Antibody Fv design against a Neorickettsia NifU-like domain protein

The target is a NifU-like domain protein from Neorickettsia, or one domain of it: MFIQTEHTPNPNVLKFFPGVKILDSGTADFVTFSDASGHKLPEMLWEIQGVCGVMLGVDFVSVSKTEDAEWDVLKPQIFGVLVEYFTTGSDFVRPVTEDEEVECTDEVSKKIQEIIDTKVRPSVIEDGGNIVFKGYKDGIVYLKLQGACAGCPSASVTLKDGIENLLQYYIPEVREVQQV

The starting Fv, numbered sequentially along each chain: VH: DVQLQESGPSLVKPSQTLSLTCSVTGDSPVLISVSWIRKFPGNRLEYMGYVNLYGGLYYNPSLKSRISITRDTSKNQYYLDLNSVTTEDTATYYCANSSFKYWGQGTLVTVSA VL: DIVLTQSPATLSVTPGNSVSLSCRASQSIDNALHWYQQKSHESPRLLIKYANKLESGIPSRFSGSGSGTDFTLSINSVETEDFGMYFCQQSYKSPLTFGGGTKLEIK

All structures and effects are computed rather than measured, with each swap judged by comparing predicted interfaces.

The first trial is VH S98R, in CDR-H3, where the serine hydrogen-bonds to the target's E126. The swap is predicted to improve binding and is carried forward. The arginine forms a salt bridge with target D127, lies against P9 and N10, and hydrogen-bonds to N10, although VH T73 loses its hydrogen bond to target N165. The likely benefit is a long, positively charged side chain that links an acidic helix to a nearby loop.

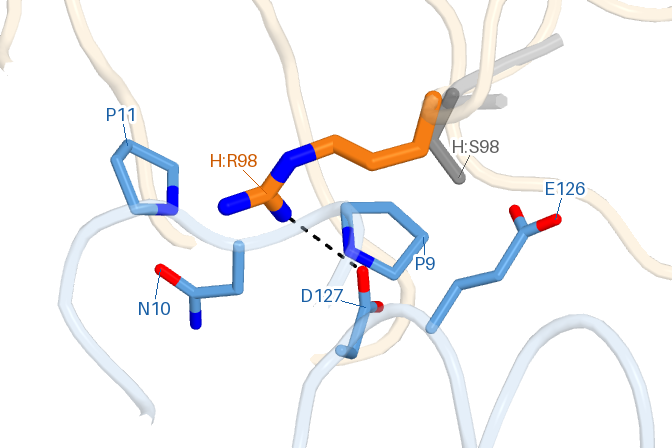
VH S98R near target P9, N10, E126 and D127, with the old side chain gray, the new one orange and target residues blue. In every panel, a dashed line is a polar contact in that particular model; the text counts only contacts that most of the models share.

The next trial is VL S91L, in CDR-L3, where the serine only grazes target T8 and P11. The result is a predicted loss, so the serine stays. Leucine brushes target H7, T8, P9 and P11 without settling against them. Neighbouring contacts shift: VL N31 gains a hydrogen bond to the target's T5 backbone, while VL Y50 moves from T8 to E6 and VH S99 leaves P9. The added bulk may disturb its neighbours without earning a firm contact of its own.

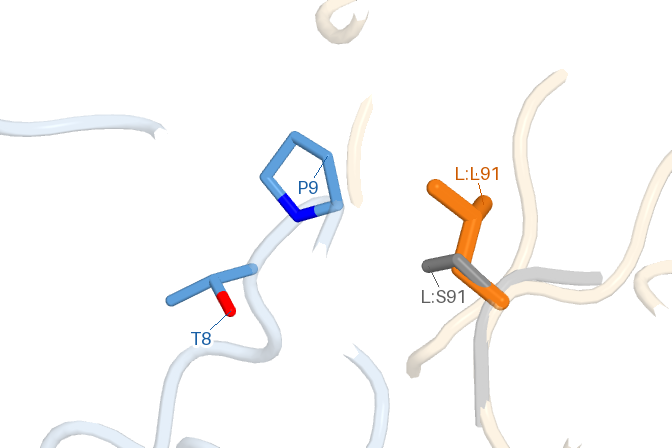
VL S91L beside target T8 and P9.

VH R98H replaces the arginine that links target D127 to P9 and N10. This variant is expected to be a far weaker binder and is set aside. Its modelled placement is too uncertain for contacts to be read. Histidine is shorter and mostly uncharged at neutral pH, so it probably cannot reproduce the salt bridge.

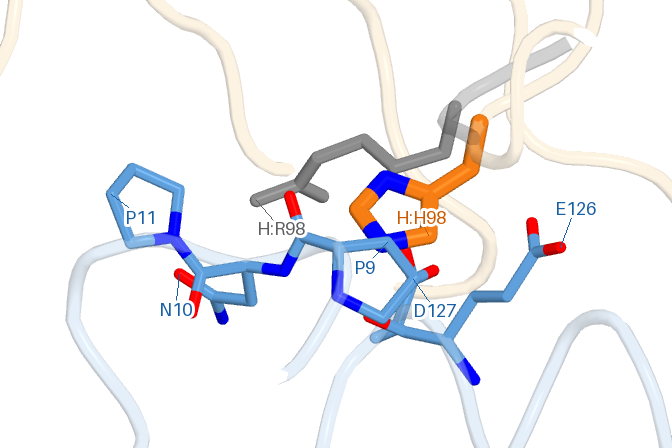
VH R98H laid onto the earlier design's pose, near target P9, N10, E126 and D127.

The following trial combines VH Y54F+S99Y with VL Y92R. VH Y54, in CDR-H2, rests against target A155 and L159, and VH S99 touches P9 and hydrogen-bonds to E126. VL Y92, in CDR-L3, lies against target H7 and W71 and hydrogen-bonds to D72. Together the swaps are predicted to impair binding severely, and none is kept. No reliable pose emerges. The set alters hydrogen-bonding side chains on both chains, but the damage cannot be assigned to any one swap.

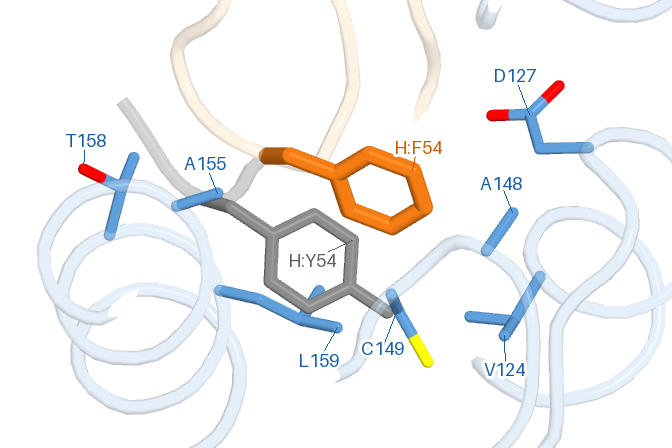
VH Y54F among target V124, D127, A155 and L159.

VH R98K returns to the arginine that pairs with target D127 and hydrogen-bonds to N10. The lysine version is expected to be a weaker binder, and arginine remains. Lysine keeps the contact with target P9 but makes neither the salt bridge nor the hydrogen bond. Positive charge alone therefore seems insufficient. Arginine's broad guanidinium group can donate hydrogen bonds in several directions, which may explain its advantage over serine, histidine and lysine.

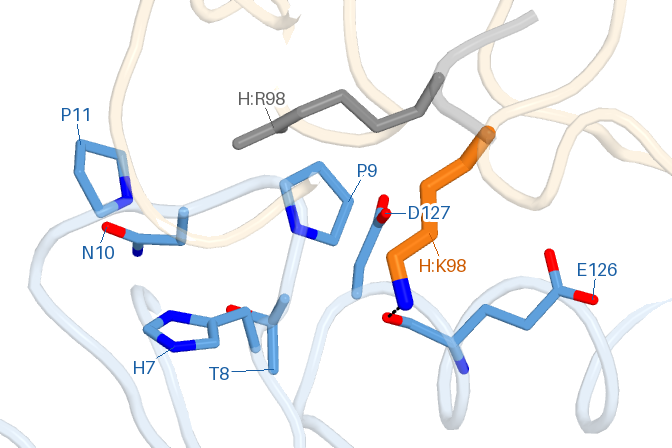
VH R98K near target P9, N10, E126 and D127.

Another trial joins VH Y54N with VL S91L+S94Y. The VH tyrosine touches target A155 and L159, while the CDR-L3 serines sit at the margin, S91 near target T8 and P11, and S94 near P11 and E67. The combination gives a predicted gain and becomes the best design so far. VL Y94 now rests against target P11, VL L91 only skims it, and VH N54 keeps A155 but gives up L159. In CDR-H1, VH S28 picks up target Y169 and Y170 as VH P29 releases Y170 and VH V30 releases K119. An aromatic ring against proline is a plausible source of the gain, especially as VL S91L alone was unfavorable, but the trial does not isolate it.

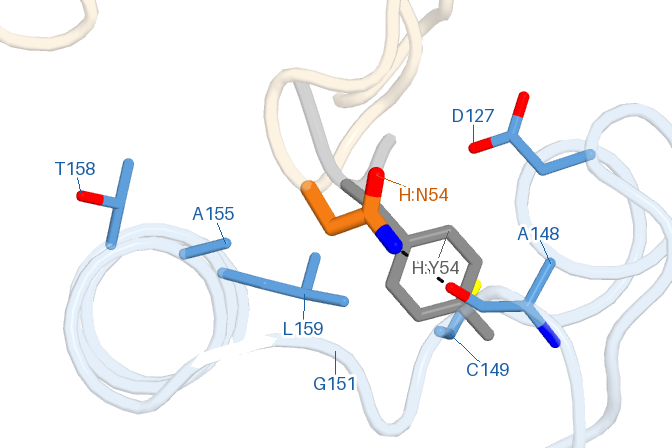
VH Y54N near target A148, A155, T158 and L159.

VH L31F changes a CDR-H1 leucine that nestles against target V120, L159 and G162, with its backbone hydrogen-bonded to S123. A large predicted loss follows, and the leucine is retained. Phenylalanine preserves the backbone bond and the contacts with L159 and G162, but loses V120. VH N52 also leaves target D127, and VH N97 loses its hydrogen bond to E126. This hydrophobic site between helices seems to select for shape, and a rigid ring may seat poorly enough to shift the neighbouring loops.

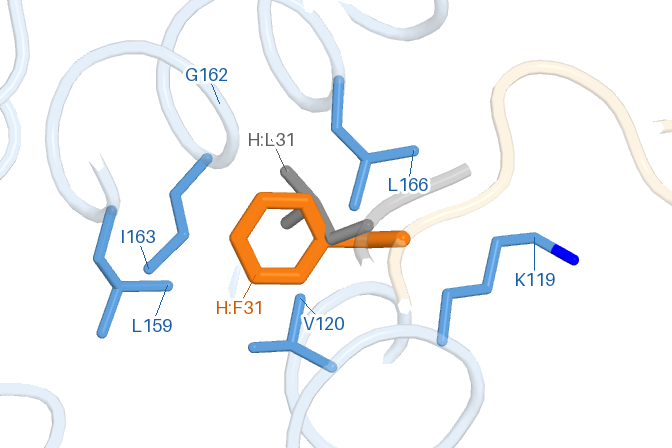
VH L31F among target V120, L159, G162, I163 and L166.

The trial of VH S99R alters the CDR-H3 serine that touches and hydrogen-bonds to target E126. It is predicted to impair binding sharply and is dropped. The complex cannot be modelled with confidence, so the reason is conjecture. Although arginine complements glutamate in charge, this position may have room only for a small side chain bonding at close range.

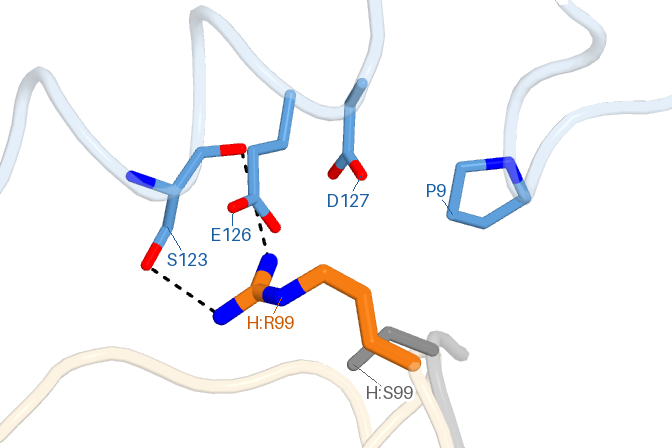
VH S99R beside target P9, S123, E126 and D127.

VH L31Y+S99N changes both the leucine against target V120, L159 and G162 and the serine bonded to E126. The pair is expected to make a much weaker binder, and the best design so far stands. There is no dependable pose to inspect. Either swap could be responsible, since each enlarges a residue where a larger replacement has already fared badly on its own.

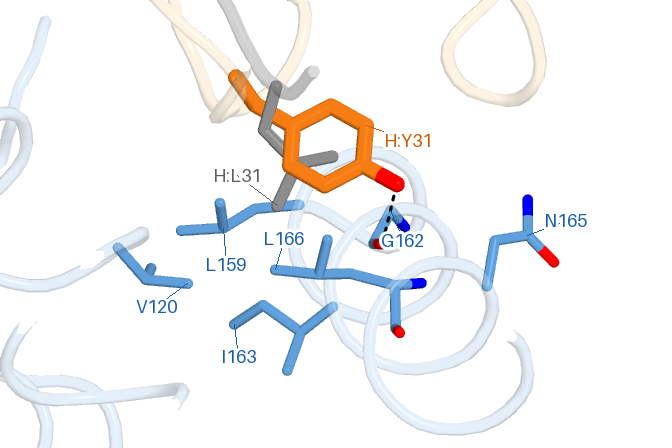
VH L31Y among target V120, L159, G162 and L166.

Next, VH L31G is paired with VL N31G. The VH leucine occupies the hydrophobic site around target V120, whereas the asparagine, in CDR-L1, has only a glancing contact with target H7. The outcome is a heavy predicted loss, and both swaps are discarded. The model gives no trustworthy arrangement of the chains. Emptying the hydrophobic site is the likelier cause, but glycines can also loosen loops, and the two effects are not separated.

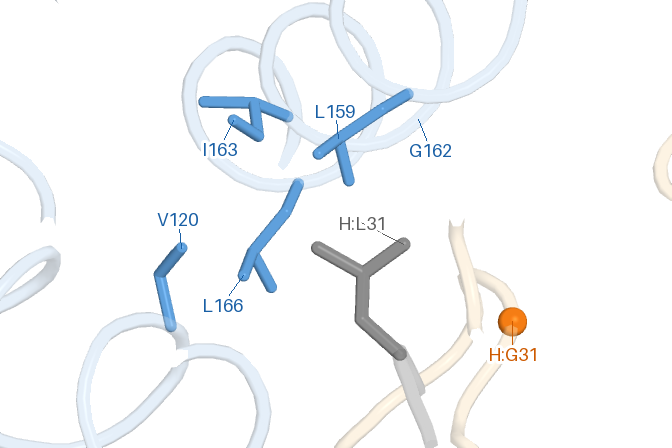
VH L31G laid onto the earlier design's pose, near target V120, L159, G162 and L166.

VH N52H acts on a CDR-H2 asparagine that lies against target D127. The swap is predicted to impair binding and is not adopted. Histidine does hydrogen-bond to D127, but the adjacent VH L53 loses its backbone bond to the same residue. CDR-H1 also rearranges, gaining hydrogen bonds to target K119 and Y170 while losing contacts with Y169. The ring may displace a well-seated loop, so that its new bond comes at the cost of existing ones.

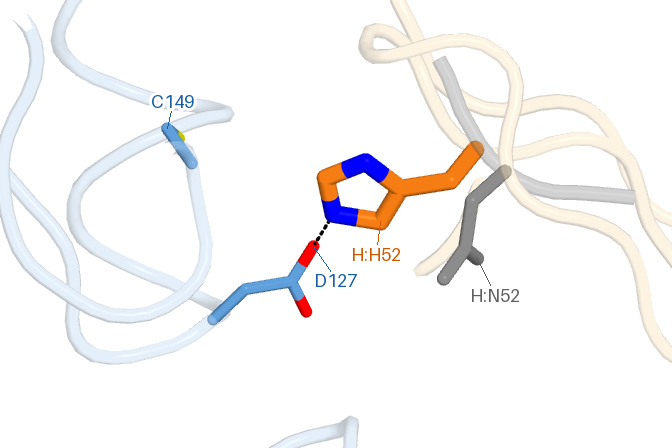
VH N52H beside target D127 and C149.

A further trial couples VH F100L with VL K93R. The phenylalanine, in CDR-H3, has no persistent contact with the target, and the lysine, in CDR-L3, forms a salt bridge with target E70. This variant is expected to be a stronger binder, and both swaps go forward. VL R93 keeps the salt bridge and lies more closely against E70, while VH L100 still makes no lasting target contact. VH P29 and V30 recover target Y170 and K119, respectively, as VH S28 lets go of Y169 and Y170. The gain could come from the arginine's fit, an indirect effect of the leucine on loop shape, or both.

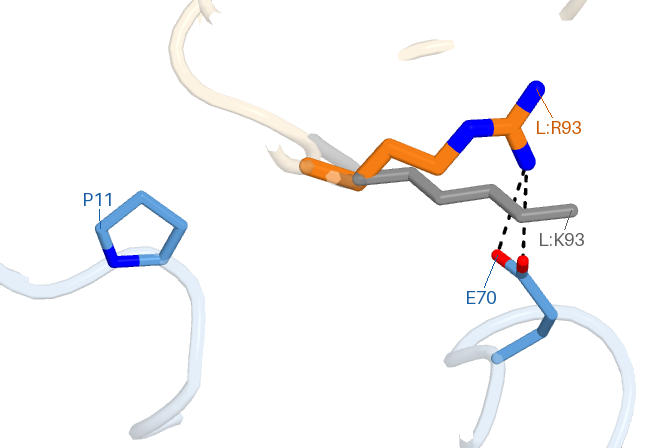
VL K93R near target P11 and E70.

VH K101T replaces a CDR-H3 lysine that does not stably touch the target. It brings a predicted gain and joins the best design so far. The threonine also stays out of the interface, but VH R98 acquires a hydrogen bond to the target's E126 backbone. The swap may help position the loop, though the contacts do not show how.

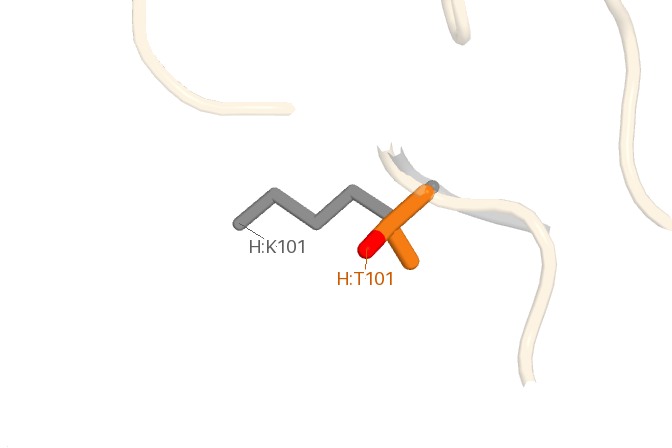
VH K101T, with no target residue close enough to be drawn.

VH P29F+R98S alters CDR-H1 and CDR-H3 together. The proline rests against target L166, Y169 and Y170, with a backbone hydrogen bond to Y170, and the arginine now engages E126 as well as forming its salt bridge with D127. The pair is predicted to impair binding greatly and is not kept. VH F29 retains the proline's contacts and adds target N165, while VH S98 touches P9 and offers D127 only a hydrogen bond. VH L31 loses target V120, and VH N52 and L53 lose contacts with D127. Removing the arginine probably contributes, given the earlier trials there, but the phenylalanine's own effect is unknown.

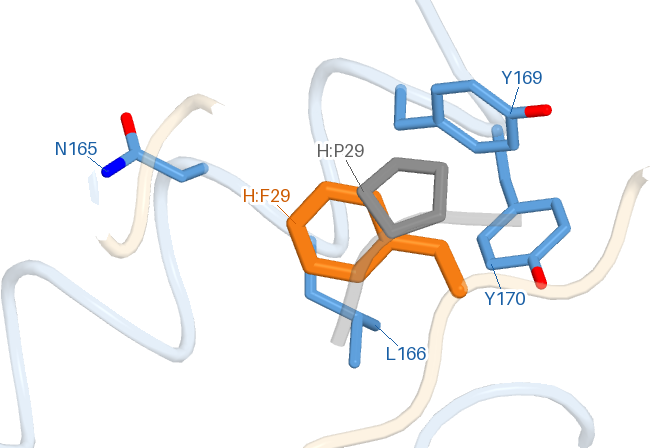
VH P29F against target N165, L166, Y169 and Y170.

The best design overall carries VH Y54N+S98R+F100L+K101T and VL S91L+K93R+S94Y. It has a confidently modelled interface and is expected to be a far stronger binder than the starting Fv.

Its sequence is: VH: DVQLQESGPSLVKPSQTLSLTCSVTGDSPVLISVSWIRKFPGNRLEYMGYVNLNGGLYYNPSLKSRISITRDTSKNQYYLDLNSVTTEDTATYYCANRSLTYWGQGTLVTVSA VL: DIVLTQSPATLSVTPGNSVSLSCRASQSIDNALHWYQQKSHESPRLLIKYANKLESGIPSRFSGSGSGTDFTLSINSVETEDFGMYFCQQLYRYPLTFGGGTKLEIK

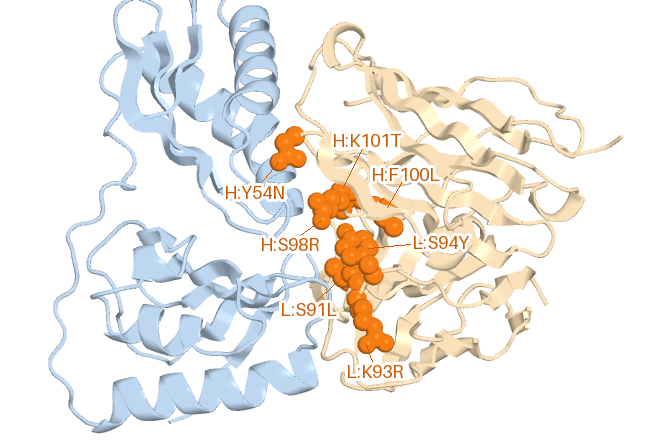
The whole final complex, with the target pale blue, the binder pale orange and side chains that differ from the start as orange spheres.

For this target, the predictions favor a binder that surrounds the acidic pair E126 and D127 with well-fitted hydrogen-bond donors. That means arginine at VH 98, a small serine at VH 99, and VH S33, N52, N97 and the L53 backbone left in place. The adjacent hydrophobic surface, formed by target V120, V124, L159 and G162, suits leucines at VH 31 and 53, while VH P29 covers L166, Y169 and Y170.

On the VL side, the favored design sets tyrosines at 50, 92 and 94 against target H7, T8, W71 and P11, and pairs VL D30 with target K75 and VL R93 with target E70. Support for these is less direct, since they were either unchanged or altered only in combination. Away from the interface, threonine is preferred to lysine at VH 101.

The predictions argue against lysine or histidine at VH 98, aromatic rings at VH 31, histidine at VH 52 and larger side chains at VH 99. Glycine at VH 31 is also suspect, and leucine at VL 91 appears in a favorable design only alongside other swaps. Throughout, a matching charge or an extra contact seems to help only when the side chain also fits.